The target was a bacterial helix-turn-helix domain protein: MIQLDIVFGAPVRYIQSMAEEIKRLFTVNEACTYLSISRMSLYRMMERKEIAPVKIGNRTLFDKRDLDEFIEKAKK

The starting binder was an antibody Fv: VH: QVQLQQSGAELVRPGTSVKVSCKASGYNITTKSIQWIKQRPGQGLEWIGVIHPTWDFEDYNANFKGKATLTADKSSSIVYMQLSSLTSDDSAVYFCARSDGDDNFYLDYWGQGTTLTVSS VL: DVVMTQTPLSLPVSLGDQASISCSSSQSLEDDDGDNSLHWYLQKPGQSPKLLIYKASNRYSGVPDRFSGSGSGTYFTLKISRVEAEDLGVYFCSQDVDMPPTFGGGTKLEIK

Here is the predicted structure of the unmutated complex.
Amino acid sequence: MIQLDIVFGAPVRYIQSMAEEIKRLFTVNEACTYLSISRMSLYRMMERKEIAPVKIGNRTLFDKRDLDEFIEKAKK
Amino acid sequence: QVQLQQSGAELVRPGTSVKVSCKASGYNITTKSIQWIKQRPGQGLEWIGVIHPTWDFEDYNANFKGKATLTADKSSSIVYMQLSSLTSDDSAVYFCARSDGDDNFYLDYWGQGTTLTVSS
Amino acid sequence: DVVMTQTPLSLPVSLGDQASISCSSSQSLEDDDGDNSLHWYLQKPGQSPKLLIYKASNRYSGVPDRFSGSGSGTYFTLKISRVEAEDLGVYFCSQDVDMPPTFGGGTKLEIK
Repeated sequence: MIQLDIVFGAPVRYIQSMAEEIKRLFTVNEACTYLSISRMSLYRMMERKEIAPVKIGNRTLFDKRDLDEFIEKAKK
Repeated sequence: QVQLQQSGAELVRPGTSVKVSCKASGYNITTKSIQWIKQRPGQGLEWIGVIHPTWDFEDYNANFKGKATLTADKSSSIVYMQLSSLTSDDSAVYFCARSDGDDNFYLDYWGQGTTLTVSS
Repeated sequence: DVVMTQTPLSLPVSLGDQASISCSSSQSLEDDDGDNSLHWYLQKPGQSPKLLIYKASNRYSGVPDRFSGSGSGTYFTLKISRVEAEDLGVYFCSQDVDMPPTFGGGTKLEIK
């Protein structure tokens, strides 16, 4: 199955799709930009437990899948 | 029921460090962040920073980066603030205060304050 | 940083009077949720501050209904309908719409 996207110009779409899946972790500033919210609003979301950060070393990061899930909840 | 109990007054010399404690009781310390506030005599209130023990997350006022370090011991329900390279400008009363969990950053319970005097 | 300006600096009153304290900000305090992130605290002599009003107009639990907050955007007011002796002290407004959170300079409510 399966190669349909490749046949219909898929190299471009496939490459763009792969790039989106590769970027998983967002900094605080990147998450704010992605959600179009202030830094304080992101911190309020963390306090309300609406989003959980990922700690790698001393860095506070955000998983794109969690950001996308928040967006999906906001639609309904 | 909720109580934030801070460590006692400190009299210290310039150039030293001090560590102020804030012991939380009456709630689970991992559910809400703790903020630290500085009050100098005759002056207003200045925000130092925040620590959220659940996320191991800290953030600071730019004026206190390199001056203040916030840590938590979740097992003892204590948050600490260390102030380094003390000068007379650091003489103040320092408060810990709890963020409300529903709106995050307004401060619903405050510790009693810790007076720090830095004298040469 | 957001600058918070309180007026007056000192407010002498007689017990039973109405009191009004103002707080203005260098930028709008409306957050991304549409709430005004402006809060009021009272610091009585020798005590730590205590929360009175959050999000401009909401009384915190246990705060008497003689306290009311109003305003939006860049201008806010705290009113006390009938001042009692326990209301004396220094009132602070604060904002947390932008980092770092900042406080007004305080208003001392005192007896004439």

Heavy- and light-chain residues are prefixed H: and L: and numbered sequentially along each chain; target residues have no prefix. All structures and binding effects were computed rather than measured, and may be mistaken.

The site centred on the target helix spanning R39 to R48. Binder aspartates met its arginines, while H:W55, H:F57, H:F105 and L:M99 covered a nonpolar surface including M40, Y43 and M46.

## Step 1: H:T31, H:F57 and L:D32

With H:T31->G/H:F57->G/L:D32->L in place, the binder was predicted to underperform the starting baseline. H:T31 had grazed K49, H:F57 had rested against Y43, M46 and T60, and L:D32 had hydrogen-bonded to S38 and S41. The variant could not be placed reliably. Losing the ring or the hydrogen-bonding carboxylate plausibly hurt, but neither effect was isolated.

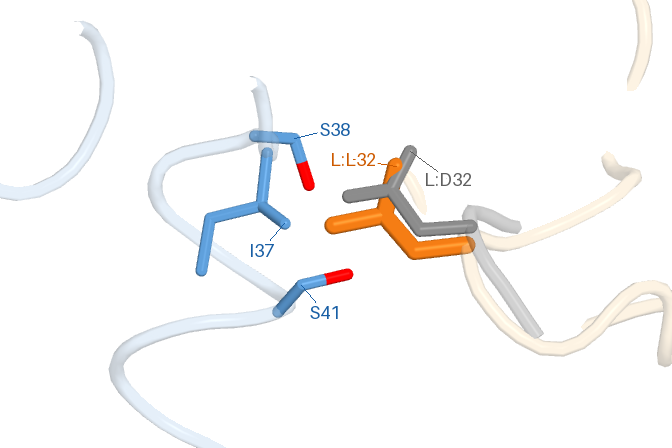
L:D32->L overlaid on the earlier pose near I37, S38 and S41, with the old side chain gray, the new one orange and target residues blue. In every panel, a dashed line is a polar contact in that particular model; a bond that most other predictions lack is treated as absent in the text.

## Step 2: L:S37

Once L:S37->D was in the sequence, computed affinity was essentially unchanged. A CDR-L1 hydrogen bond to R44 became a salt bridge, but L:D33 lost its bridge to R48 and L:D32 its packing against S41, perhaps cancelling any benefit.

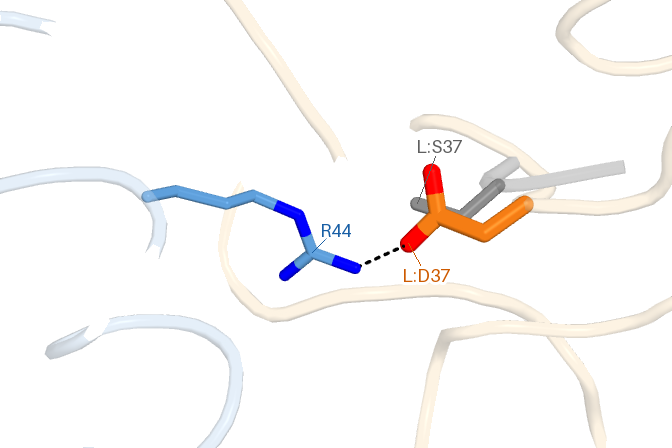
L:S37->D beside R44.

## Step 3: L:D33

With L:D33->E, the modelled binder roughly matched the baseline. The longer acid kept the salt bridge to R48, suggesting that either length suited it, although L:D32 lost some contact with S38 and S41.

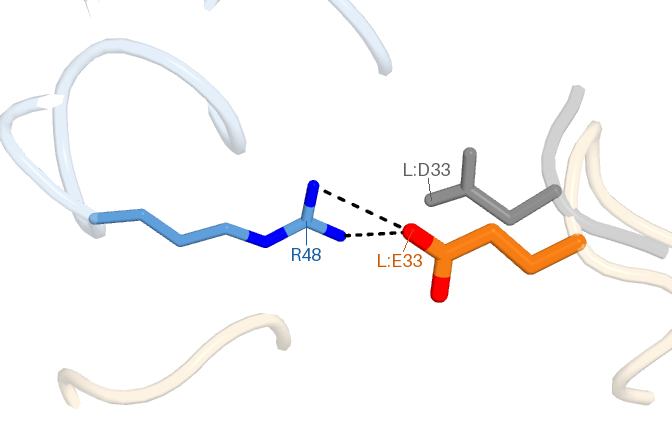
L:D33->E beside R48.

## Step 4: H:N104

Against the baseline, the H:N104->H variant about tied on predicted affinity. This CDR-H3 asparagine had only brushed R44 and E47. The histidine's placement was uncertain, so contacts could not explain the tie.

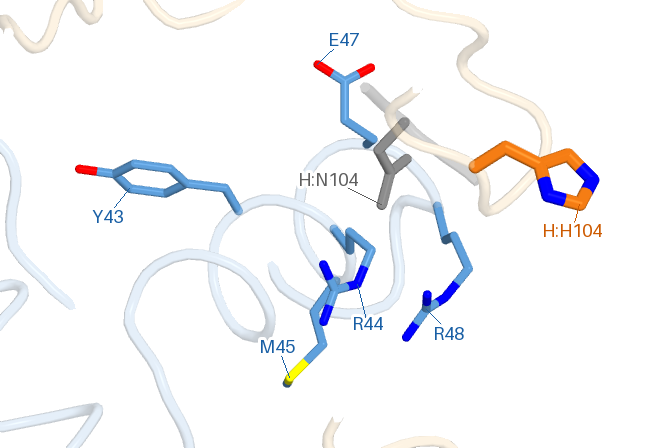
H:N104->H with Y43, R44, M45, E47 and R48.

## Step 5: L:D98

When the binder took on L:D98->N, target engagement was expected to be preserved. Both residues made only glancing contact with M40, so this CDR-L3 charge seemed dispensable. Nearby, L:M99 gained packing against R39, while L:D96 lost its own against M40.

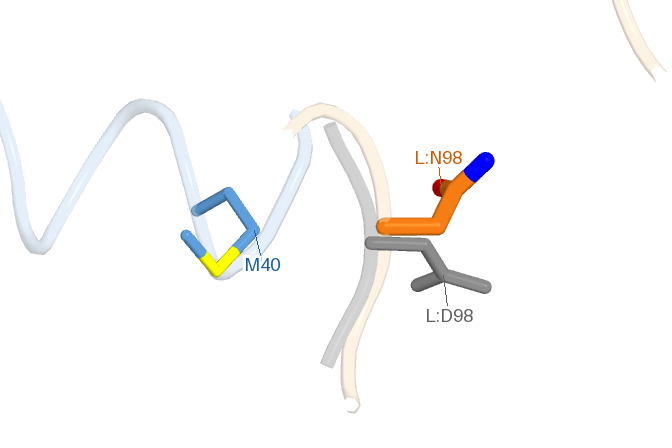
L:D98->N near M40.

## Step 6: H:D56

After H:D56->W, the binder showed a predicted loss in affinity relative to the baseline. The aspartate had made a backbone hydrogen bond to K55. A bulky indole may have disturbed this part of CDR-H2, though no dependable pose emerged to confirm it.

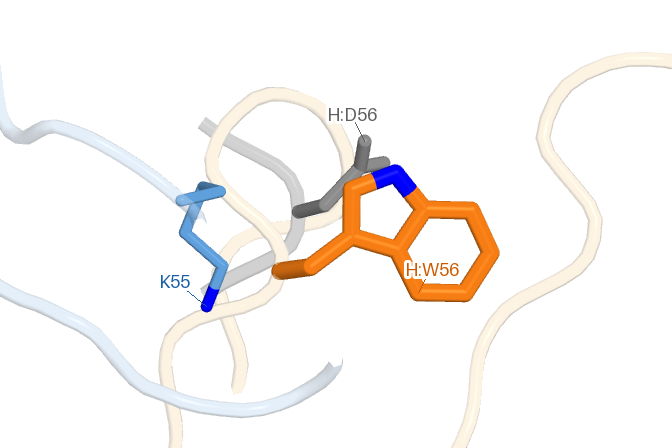
H:D56->W near K55.

## Step 7: H:H52

With H:H52->F in place, the binder was predicted to outbind the baseline, still the starting design, by a wide margin. Histidine had scarcely reached E47, whereas phenylalanine packed against both Y43 and E47. Packing also appeared between H:W55 and K49, H:F57 and V28, and L:M99 and R39. The nonpolar ring probably seated CDR-H2 more snugly on the helix. This variant became the baseline.

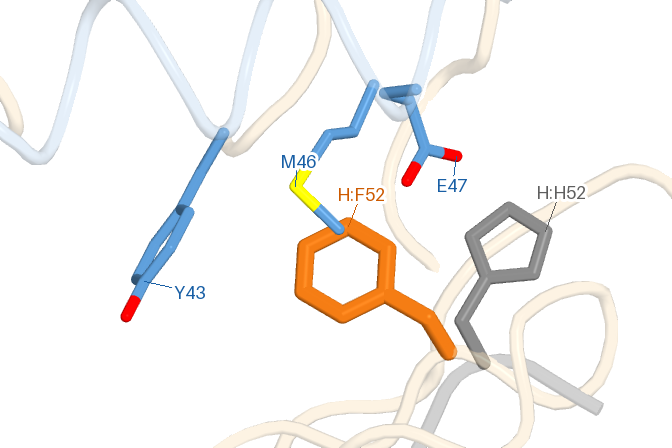
H:H52->F with Y43, M46 and E47.

## Step 8: H:F105

Once H:F105->I was introduced, predicted affinity stayed about level. Isoleucine retained contact with M40 and exchanged Y43 for R44, suggesting that this CDR-H3 position did not require an aromatic ring.

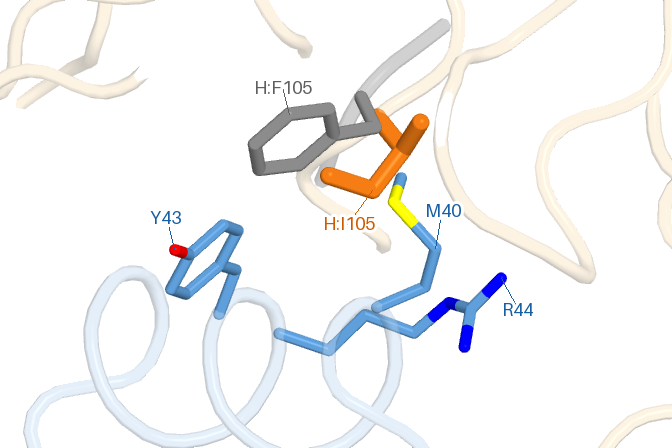
H:F105->I with M40, Y43 and R44.

## Step 9: H:S33, L:D32 and L:D98

Carrying H:S33->D/L:D32->E/L:D98->N, the modelled binder fell far below the baseline. H:S33 had hydrogen-bonded to E47; aspartate instead set a negative charge beside that glutamate. L:E32 kept the hydrogen bonds to S38 and S41 but lost packing, and L:N98 remained peripheral. Contacts from H:F52 to E47, H:N104 to R44 and L:D33 to R48 also disappeared. Repulsion from E47 was the likeliest cause, although only L:D98->N had been tried alone.

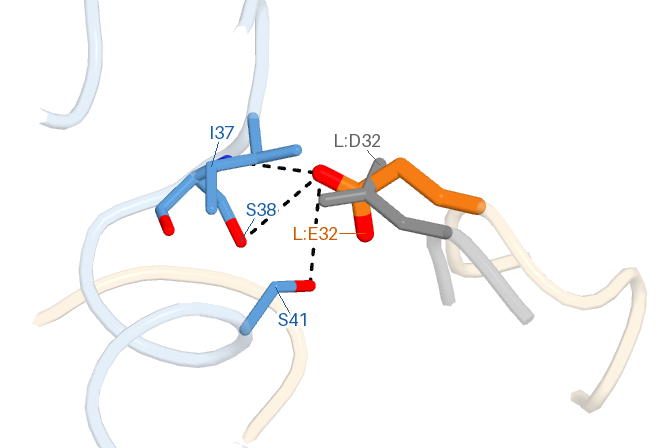
L:D32->E with I37, S38 and S41.

## Step 10: H:T31, H:S99 and L:V97

Against the baseline, the H:T31->D/H:S99->V/L:V97->T variant won on computed affinity. All three original residues had made only marginal contact. H:D31 now formed a backbone hydrogen bond to K49 and H:V99 lay against E47, while L:T97 stayed at the fringe. The new heavy-chain contacts may have outweighed a lost salt bridge between L:D33 and R48, but no single substitution could be credited. All three entered the baseline.

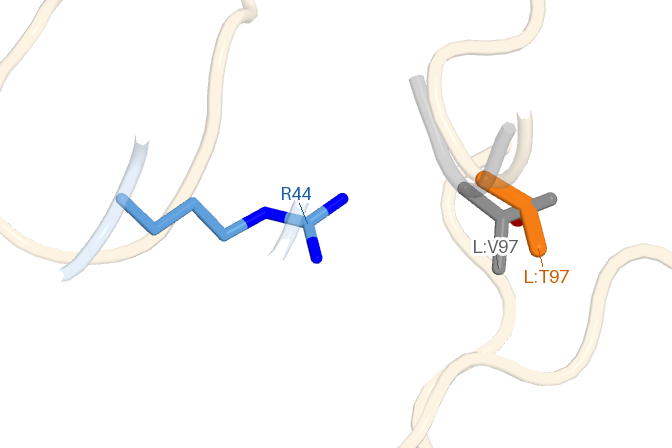
L:V97->T near R44.

## Step 11: H:F52, H:D56 and L:D96

When the binder took on H:F52->Y/H:D56->N/L:D96->L, its predicted engagement was impaired. H:Y52 hydrogen-bonded to the Y43 backbone and shifted its packing from Y43 to M46, keeping E47. H:N56 preserved the backbone bond to K55. L:L96 retained a backbone bond to R44 but gave up the salt bridge and the contact with M40. Either the missing charge or the added hydroxyl could have contributed.

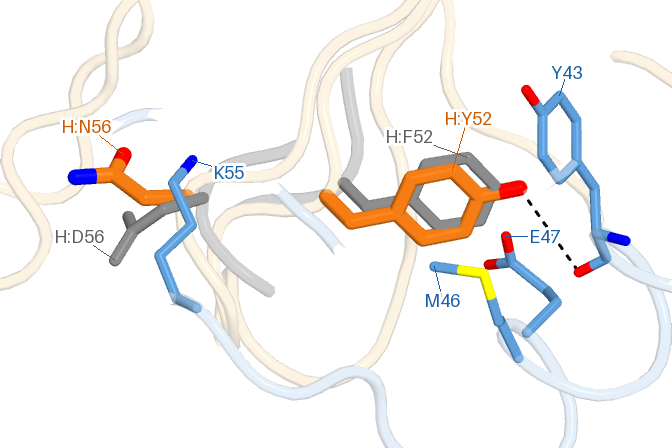
H:F52->Y/H:D56->N with Y43, M46, E47 and K55.

## Step 12: L:M99

After L:M99->V, the binder showed approximate parity with the baseline in modelled affinity. Valine touched R39, M40 and Y43 as methionine had, so a shorter hydrophobic side chain apparently sufficed.

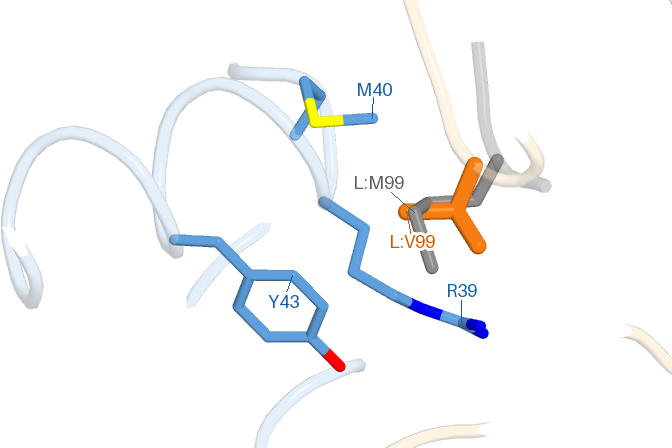
L:M99->V with R39, M40 and Y43.

## Step 13: H:F105

With H:F105->Y in place, the binder appeared in the predictions to match the baseline. Tyrosine kept M40 and traded Y43 for R44 and E47. Meanwhile, H:V99 lost contact with E47 and H:N104 its hydrogen bond to R44, suggesting a redistribution without net gain.

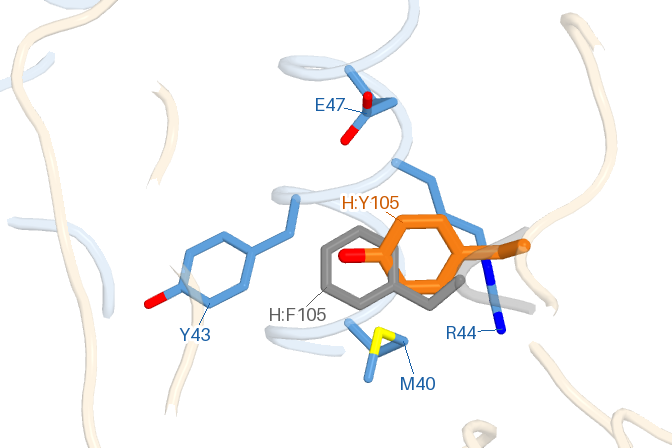
H:F105->Y with M40, Y43, R44 and E47.

## Step 14: H:D102

Once H:D102->S was in the sequence, expected affinity was much the same. Neither residue more than skimmed R48, so the charge probably contributed little. H:F105 gained contact with R44, without evident benefit.

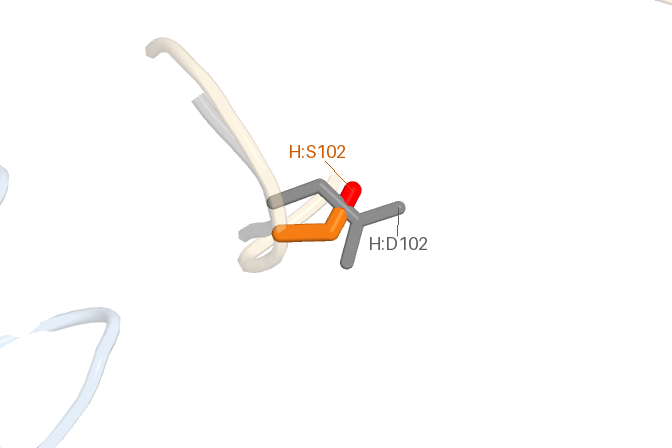
H:D102->S, with no target residue close enough to draw.

## Step 15: H:K32, H:F105 and L:M99

With H:K32->H/H:F105->Y/L:M99->V, the modelled binder performed about as well as the baseline. Histidine, like lysine, hardly met E47; H:Y105 exchanged M40 for R44; and L:V99 kept methionine's partners. H:D31 swapped its backbone bond to K49 for a salt bridge. Gains elsewhere, including H:F52 against M46, may have balanced the lost hydrogen bond from H:N104 to R44.

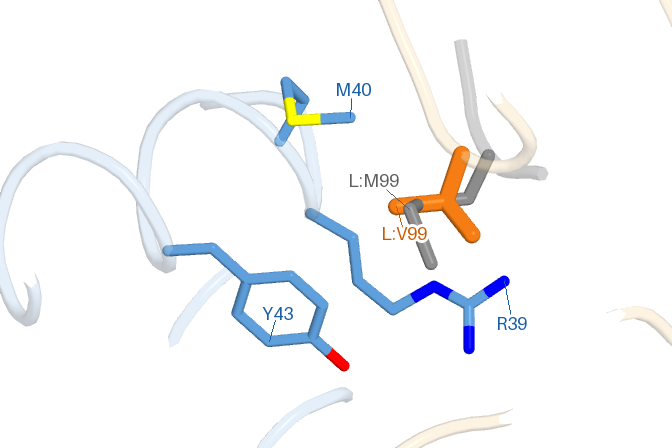
L:M99->V beside R39, M40 and Y43.

## The resulting design

The best design came from step 10: VH: QVQLQQSGAELVRPGTSVKVSCKASGYNITDKSIQWIKQRPGQGLEWIGVIFPTWDFEDYNANFKGKATLTADKSSSIVYMQLSSLTSDDSAVYFCARVDGDDNFYLDYWGQGTTLTVSS VL: DVVMTQTPLSLPVSLGDQASISCSSSQSLEDDDGDNSLHWYLQKPGQSPKLLIYKASNRYSGVPDRFSGSGSGTYFTLKISRVEAEDLGVYFCSQDTDMPPTFGGGTKLEIK

It carried H:T31->D/H:H52->F/H:S99->V/L:V97->T and was predicted to bind far better than the starting Fv.

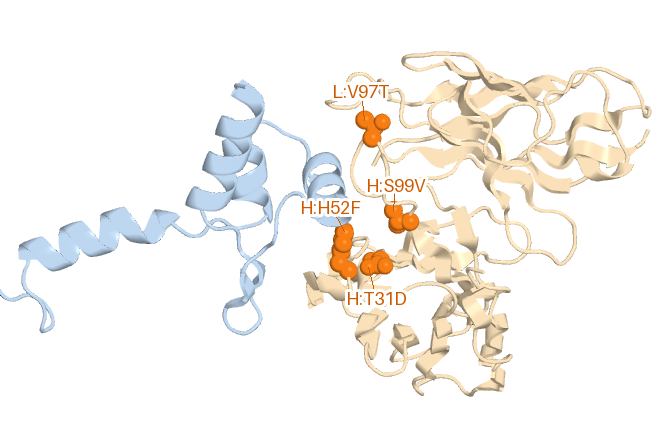
The whole final complex, with the target pale blue, the binder pale orange and side chains differing from the start as orange spheres.

The predictions favored an aromatic CDR-H2 face, formed by H:F52, H:W55 and H:F57, over Y43, M46 and their neighbours. Phenylalanine at H:52 was the only gain traced to a single substitution. Around this face, the preferred design placed acids against arginines (H:D59 with R39, L:D31 and L:D96 with R44), L:D32 against S38 and S41, and a small neutral hydrogen-bond donor, H:S33, against E47. H:D31, H:V99 and L:T97 were favored as a group. Other positions were permissive: H:105 accepted phenylalanine, isoleucine or tyrosine, and L:99 methionine or valine.

The predictions argued against tryptophan at H:56. On the less direct evidence of combined substitutions, they also discouraged placing an acid beside E47, removing the H:F57 ring, or replacing L:D32 or L:D96 with leucine.